Tuning a nanobody against Mobile mystery protein B

The target is Mobile mystery protein B, from Actinomycetota.

Target sequence: MHDADLGEEPPGATPLEDEELEGLKPAWIATRGDLNEAEFDNILAAQQAWDRRRLNMARLLDDKTIRDLHRDMFGEVWDWAGTYRRTEKNIGIDPIRISVAVHDLVEDAKYWFDTDDPLAFDNAAVKFHHKLVSVHPFPNGNGRHAREMTDLLLRAVSRPPFTWGGGANLGSDNAVRNTYIRALREADFGDYATLNEFVRS

Starting nanobody, numbered sequentially along the chain: QVQLVEYGGGSVQAGGYLRLSCVASGSVSSINREGWYRQAPGKERELVASITSSGGEFYADSVKGRFTISRDNAKNTVYLQMNSLKPEDTAVYYCAAAGFRGGFKEYWGQGTQVTVSS

A model of the two together, with the target as the first chain:
């Protein structure tokens, strides 16, 4: 249990352990709002840098690239950015299996994305997103990281990025976030219909 | 190779309660998530509640505050406690399980009928 030093977490948020909270880098962060602003700025800078790189599918579907993206998205804010978690969370797999699971995911994804059909590619991207979020590789930021990874994969084949529910803040309590969370829970049992609709809605 | 069997369905009056159980057997170590779907006649299945092996819970808006999902790991059993039942809860309830170990496999029970009369 953590006191709400950074304000109240939205429903369904993944709490950080005390040692993970100690990894906060900027000394000026005192509220949840301060944290959100710092992470937003870091993510924006990372998006701009990664858009310039124009990595292909083979480069993107790689364990190191997955870790490097997370490091760049969160590394100004968190000292654990880019490092797989060692803690149990209320969502995600056993930490000792994360490295193997990410490796297997990127290898499987190479087969899923071996298609010229735009709908099949979108469906593969949704499946990749869901499975990456389900592994939950990092202490936090997994949703934003998995969405960014997915949009980079779409860009690598010149497809428009997903809209993820029209650009709503999926990190705060609102109706669009609730739809996204429900869609992920349905996908846990192989039911991708809601998530497939959500990503371009 | 996981088998799921539901128990505890039946008929109750509105405002009543039931507890469903789902017993898993076979390769149960491969299960990471378990949940309950329901399907009323002529309607699509809907996810009612789910629970992860680490205890993370999810509930559909229509059942929040009335239904509770829980797990007994020693018995490989997941429960759905259904309180303040309404006629709209009438459906066949299906247990579902999924996991990352041994592939991304989904398993389904045969279902149990819940009928809530007004």

Every structure and every effect on binding described here is a computed prediction, not a measurement.

What do G56A and F58L together do to binding strength? In the starting nanobody, our first parent, Gly56 of the CDR2 loop makes a backbone-to-backbone hydrogen bond with target Asn90, while Phe58 lies against the target's helical Ile181, Arg182 and Arg185. Predicted binding falls sharply, and the variant cannot be placed reliably on the target. Leucine may cover that helix less well than phenylalanine does, but the two changes cannot be judged separately.

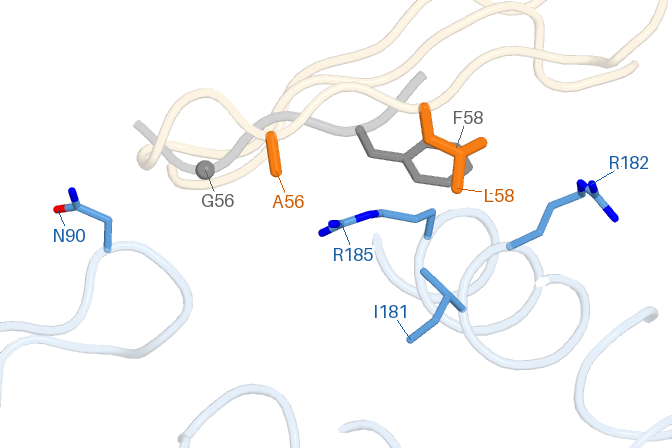
G56A and F58L near target Asn90, Ile181, Arg182 and Arg185, with old side chains in grey, new ones in orange and target residues in blue. Only one of the repeated predictions is pictured each time, with dashes for its possible hydrogen bonds; only those that persist from model to model count as bonds in the text.

Does pairing F58G with F104M favour binding? Binder Phe58 covers the helix just described, and Phe104, in CDR3, rests on target Lys131. The pair is predicted to disfavour binding strongly, leaving no trustworthy model of the complex. Removing two aromatic rings at once probably gives up too much contact surface.

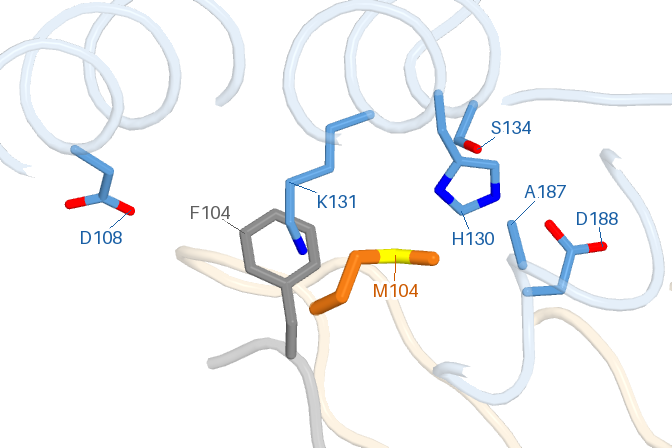
F104M among target residues including His130, Lys131 and Ser134.

Will E34D and A96W let the nanobody engage more strongly? Its Glu34, in CDR1, only grazes target Phe189, while Ala96, in CDR3, sits against that ring. No, the model expects weaker engagement, with no clear binding arrangement. Tryptophan may be too large for the alanine's place, though the shorter acid at 34 could also matter.

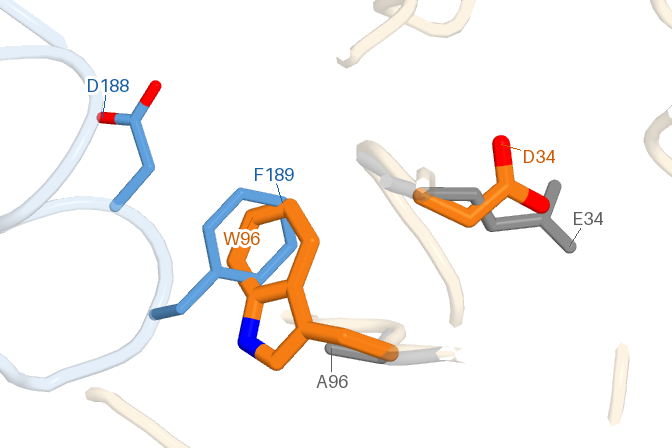
E34D and A96W overlaid on the parent's pose, beside target Asp188 and Phe189.

How do G56Y and E106F affect binding? Binder Gly56 bonds to the backbone of target Asn90, and Glu106, in CDR3, leans on target Phe189 and Gly190. Computed binding strength decreases. The variant's placement is uncertain, so the contacts cannot tell us which new ring is responsible.

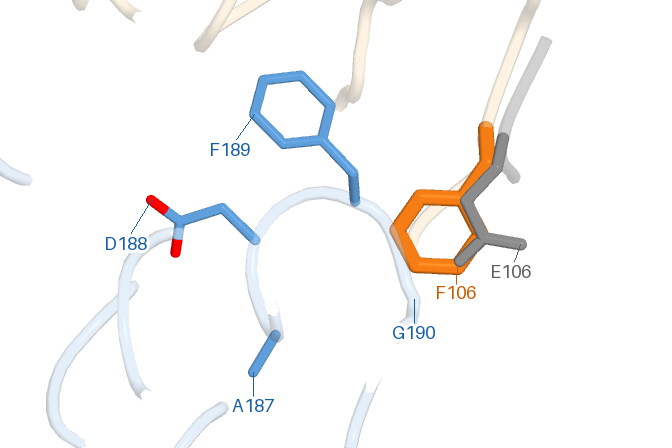
E106F beside target Ala187, Asp188, Phe189 and Gly190.

Is E106F favourable on its own? This step replaces only the binder glutamate lying against target Phe189 and Gly190. It is predicted to disfavour binding, again without a dependable complex. This change is therefore enough to do harm, perhaps because the spot beside target Phe189 suits a polar side chain better than a bulky ring.

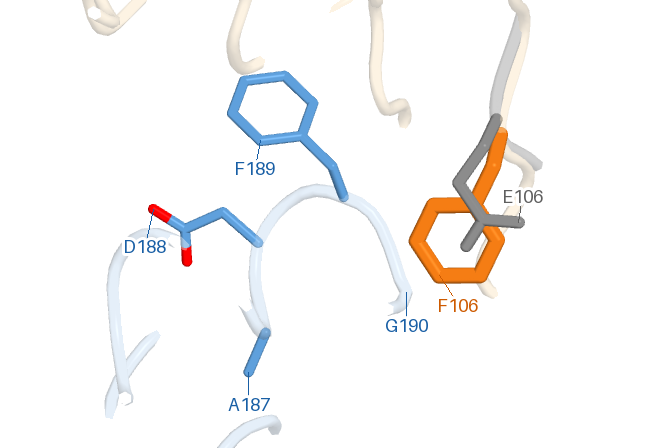
E106F with the target stretch from Ala187 to Gly190.

Will G56I and E106N give a firmer hold? The binder positions involved are Gly56, at target Asn90, and Glu106, at target Phe189 and Gly190. No, the predicted hold is about as strong, and the parent stays. The new Ile56 touches target Asn90 and Asn106 meets target Phe189. However, binder Thr52 loses its hydrogen bond to target Asn90, and binder Ser54 loses its bond to target Lys89 and its packing against Asn90. Gains and losses may roughly cancel.

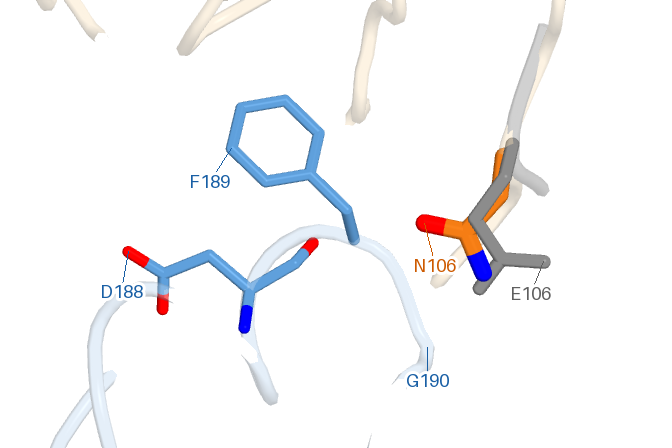
E106N next to target Asp188, Phe189 and Gly190.

What is the impact of R33I? Binder Arg33, in CDR1, presses on target Asp188 and Phe189 and forms a salt bridge with the aspartate, but it also lies near the like charge of target Arg185. Predicted binding strength drops steeply, and no reliable arrangement emerges. Isoleucine's branched shape may fit this spot poorly, though there are no dependable contacts to confirm that.

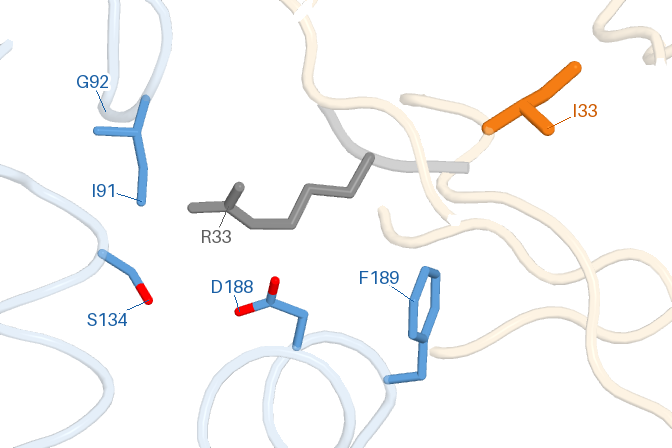
R33I overlaid on the parent's pose, near target Ile91, Gly92, Ser134, Asp188 and Phe189.

Does F104I help or hinder? The binder's Phe104 ring lies against Lys131 on a target helix. The change is predicted to hinder binding, and the nanobody's position becomes doubtful. Since isoleucine is also hydrophobic, the ring's reach or flat face seems to be what counts.

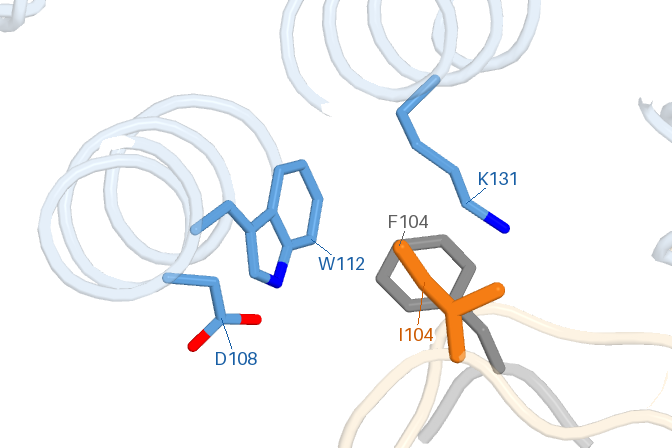
F104I with target Asp108, Trp112 and Lys131.

Will S50W make the nanobody bind more tightly? Its Ser50, in CDR2, is tucked against target Phe189. No, it is expected to bind far less tightly, and the model finds no clear way to seat it. The target's ring probably fills the space next to the serine already, leaving no room for tryptophan.

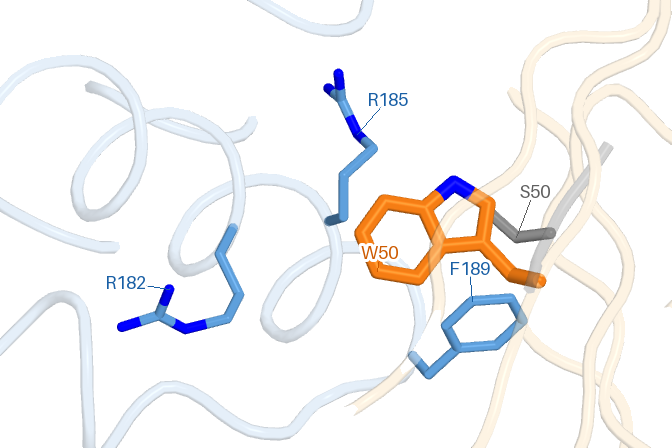
S50W near target Arg182, Arg185 and Phe189.

What does F58R do to binding strength? Binder Phe58 contacts target Ile181, Arg182 and Arg185. Predicted binding weakens. The model settles on no convincing complex, but a positive charge beside two target arginines would plausibly be repelled, whereas a neutral ring can lie along their side chains.

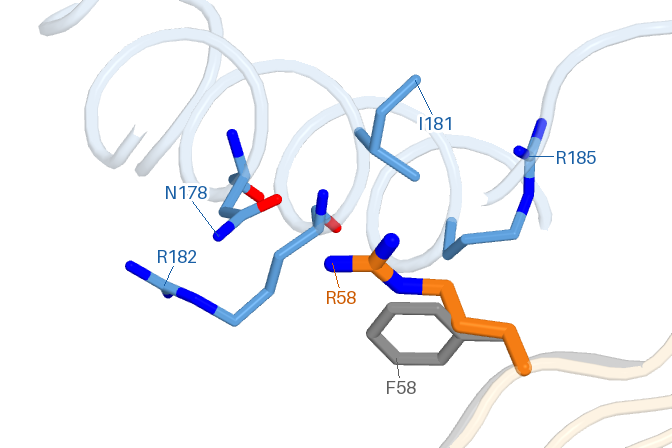
F58R overlaid on the parent's pose, by target Asn178, Ile181, Arg182 and Arg185.

Do A97Y and E106N favour or disfavour binding? In the binder's CDR3, Ala97 only brushes target Phe189, while Glu106 rests on that residue and on target Gly190. The pair heavily disfavours binding in the prediction, and the complex is left uncertain. E106N was tolerated alongside G56I, so suspicion falls on the large tyrosine, which may crowd the base of the loop.

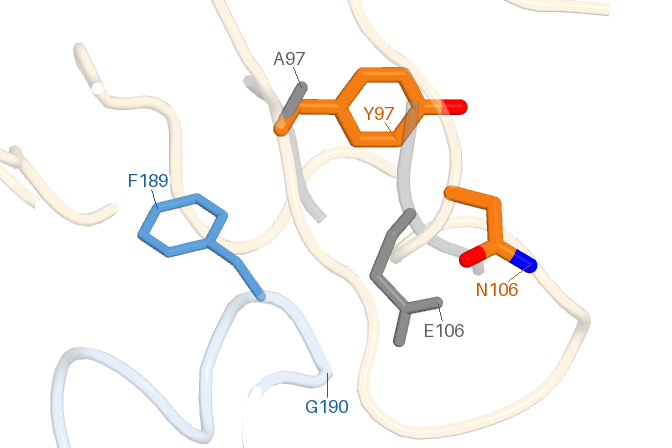
A97Y and E106N overlaid on the parent's pose, next to target Phe189 and Gly190.

Will S54G and E106N let the nanobody engage more strongly? Its Ser54, in CDR2, hydrogen-bonds to the backbone of target Lys89 and Asn90 and lies against the latter, while its Glu106 touches target Phe189 and Gly190. Yes, predicted engagement is stronger, and this variant becomes the parent.

Gly54 now only skims the target loop, Asn106 keeps the contact with target Phe189, and binder Phe100 slips off target Ser134. These thinner contacts do not explain the gain. Glycine may let CDR2 turn more comfortably, or removing a negative charge near target Asp188 may help, but neither change is tested alone.

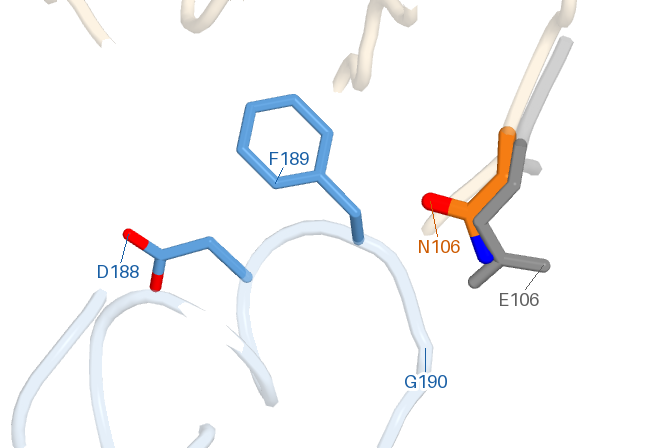
E106N alongside target Asp188, Phe189 and Gly190.

How do G35R and S50Y affect the new parent's binding? Binder Gly35, in CDR1, is just within reach of target Phe189, and binder Ser50 sits directly against it. Computed binding strength falls a long way, with no credible placement on the target. As with S50W, the likely problem is bulk where the target's ring needs to sit, though either change could be responsible.

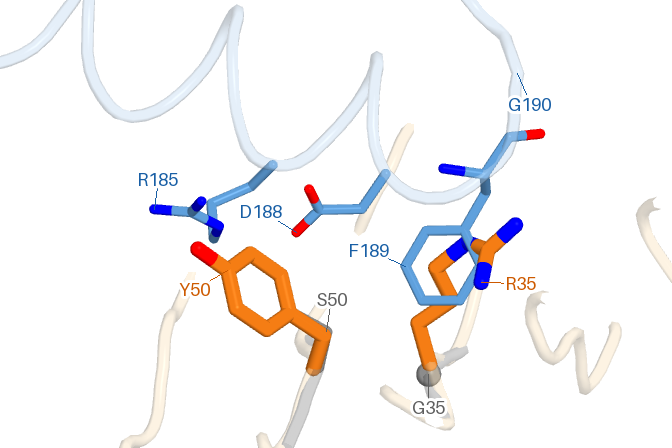
G35R and S50Y overlaid on the parent's pose, near target Arg185, Asp188, Phe189 and Gly190.

Does R33V help or hinder? Binder Arg33 still has its salt bridge to target Asp188, its contact with target Phe189 and its position close to the positive target Arg185. The change is predicted to help binding greatly, and it joins S54G and E106N in the parent.

Val33 sits against target Phe189, with both the salt bridge and the like-charge pairing gone. Elsewhere, binder Phe100 regains target Ser134 and binder Phe104 reaches target His130, while binder Phe58 lets go of target Ile181. The salt bridge is evidently dispensable here. Relief of repulsion is unlikely to be the whole story, since isoleucine also removed the charge and fared badly. Valine, one carbon smaller, may fit where isoleucine cannot, although the two were tried on different parents.

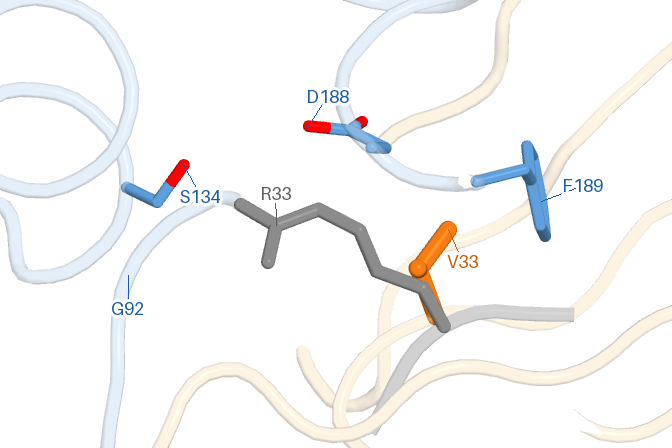
R33V with target Gly92, Ser134, Asp188 and Phe189.

Will G35A and F58Y give a firmer hold? Binder Gly35 makes only glancing contact with target Phe189, and binder Phe58 now lies on target Arg182 and Arg185. No, the modelled hold is much weaker. Tyr58 keeps both arginine contacts and Ala35 presses on target Phe189, but binder Leu47 and Ser50 lose touch with that ring, and binder Phe104 leaves target His130. Even one added methyl group may nudge the target's ring out of its seat, though a cost from the tyrosine's hydroxyl cannot be excluded.

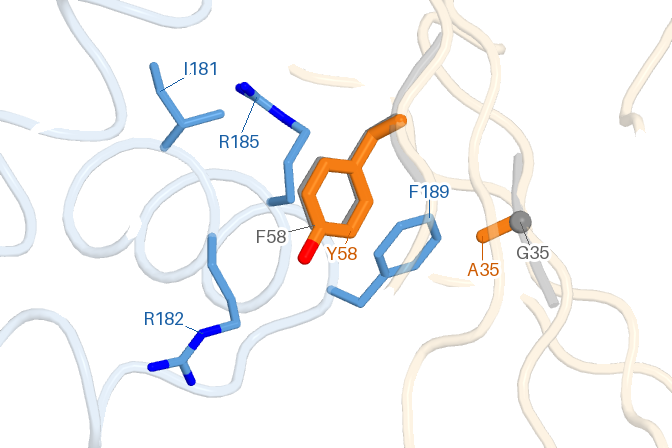
G35A and F58Y with target Ile181, Arg182, Arg185 and Phe189.

What is the impact of F100I and R101L? In the binder's CDR3, Phe100 touches target Ile93, Ser134 and Asp188, and Arg101 lies near another positive charge, target Arg97. Predicted binding strength is essentially unaffected, so the parent is kept.

Ile100 holds on to target Ser134 and uses its backbone to hydrogen-bond with target Lys131, while Leu101 takes over the contact with target Ile93. Binder Phe58 also recovers target Ile181, and binder Phe104 picks up target Tyr192. The new contacts and the removal of a repulsive charge may just make up for the missing ring.

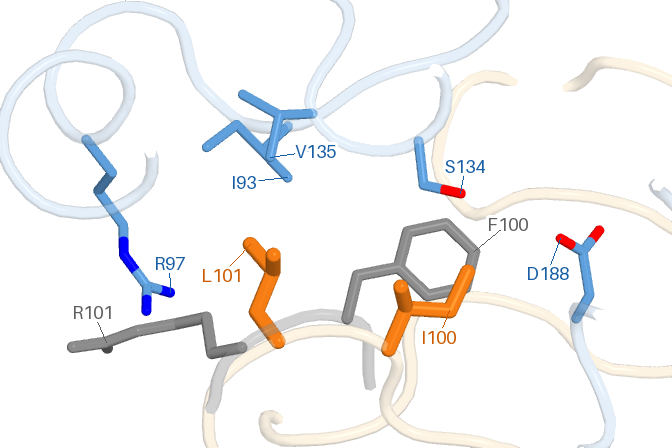
F100I and R101L among target Ile93, Arg97, Ser134, Val135 and Asp188.

Does combining S50F with G102Y favour binding? Binder Ser50 adjoins target Phe189, whereas Gly102, in CDR3, has no consistent contact with the target. The combination is predicted to disfavour binding strongly and yields no reliable complex. Every aromatic residue tried at position 50 has come with a large loss, which again suggests crowding, although the tyrosine at 102 may contribute.

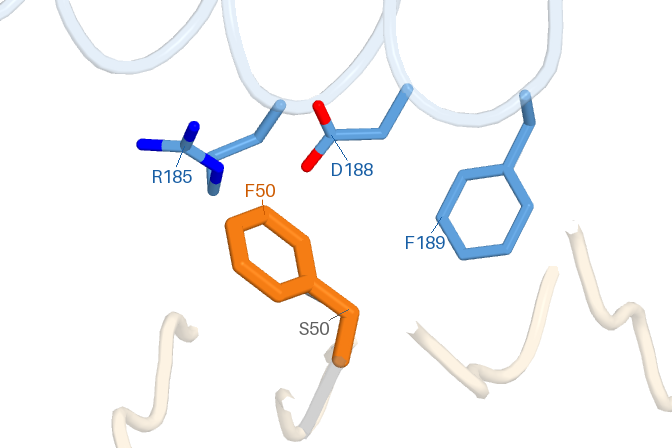
S50F overlaid on the parent's pose, beside target Arg185, Asp188 and Phe189.

Will S53A and G102L make the nanobody bind more tightly? Its Ser53, in CDR2, lightly brushes target Gly92, and its Gly102 has no regular partner on the target. No, it is expected to bind far less tightly. Neither new side chain makes a lasting contact, and binder Phe100 even gains one with target Val135, so the contacts do not account for the loss. One possibility is that CDR3 needs the backbone freedom of glycine at 102.

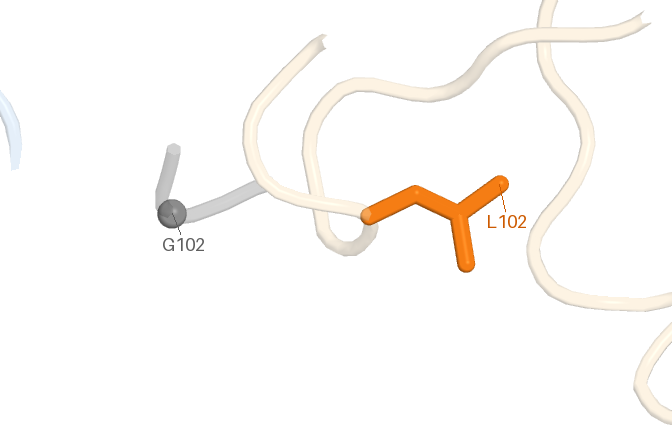
G102L with the parent overlaid on the variant's pose, and no target residue near enough to be drawn.

The best design overall carries R33V, S54G and E106N. It is predicted to bind much better than the starting nanobody, and its interface is modelled with confidence.

Final nanobody: QVQLVEYGGGSVQAGGYLRLSCVASGSVSSINVEGWYRQAPGKERELVASITSGGGEFYADSVKGRFTISRDNAKNTVYLQMNSLKPEDTAVYYCAAAGFRGGFKNYWGQGTQVTVSS

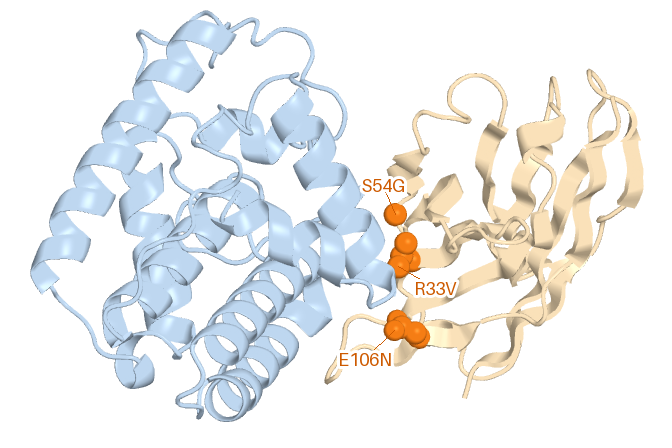
The whole final complex, with the target in pale blue, the nanobody in pale orange and the side chains that differ from the start as orange spheres.

So what does this target want from a binder? Above all, the predictions favour a well-fitted pocket for target Phe189, lined here by binder Val33, Ser50, Ala96 and Asn106 and the framework residues Tyr37 and Leu47. They favour a compact valine at 33 over arginine or isoleucine, small residues at 50 and 96, and a polar side chain at 106, where the final asparagine also hydrogen-bonds to the backbone of target Phe189. Every variant that added bulk at binder position 35, 50, 96 or 97 is predicted to bind less well, though only at 50 was such a change tested alone.

Around that pocket, the predictions favour phenylalanine at binder position 58, against target Arg182 and Arg185, and at 104, against target His130, Lys131 and Ser134. They also favour a CDR2 in which Thr52 and Gly56 bond to the backbone of target Asn90, with glycine accepted at 54. Binder positions 100 and 101 look more forgiving, with a hydrophobic side chain from either one able to cover target Ile93. The things to avoid, by these predictions, are crowding target Phe189, placing a positive charge beside target Arg182 and Arg185, giving up the rings at 58 and 104 and, more tentatively, replacing the binder's Gly102.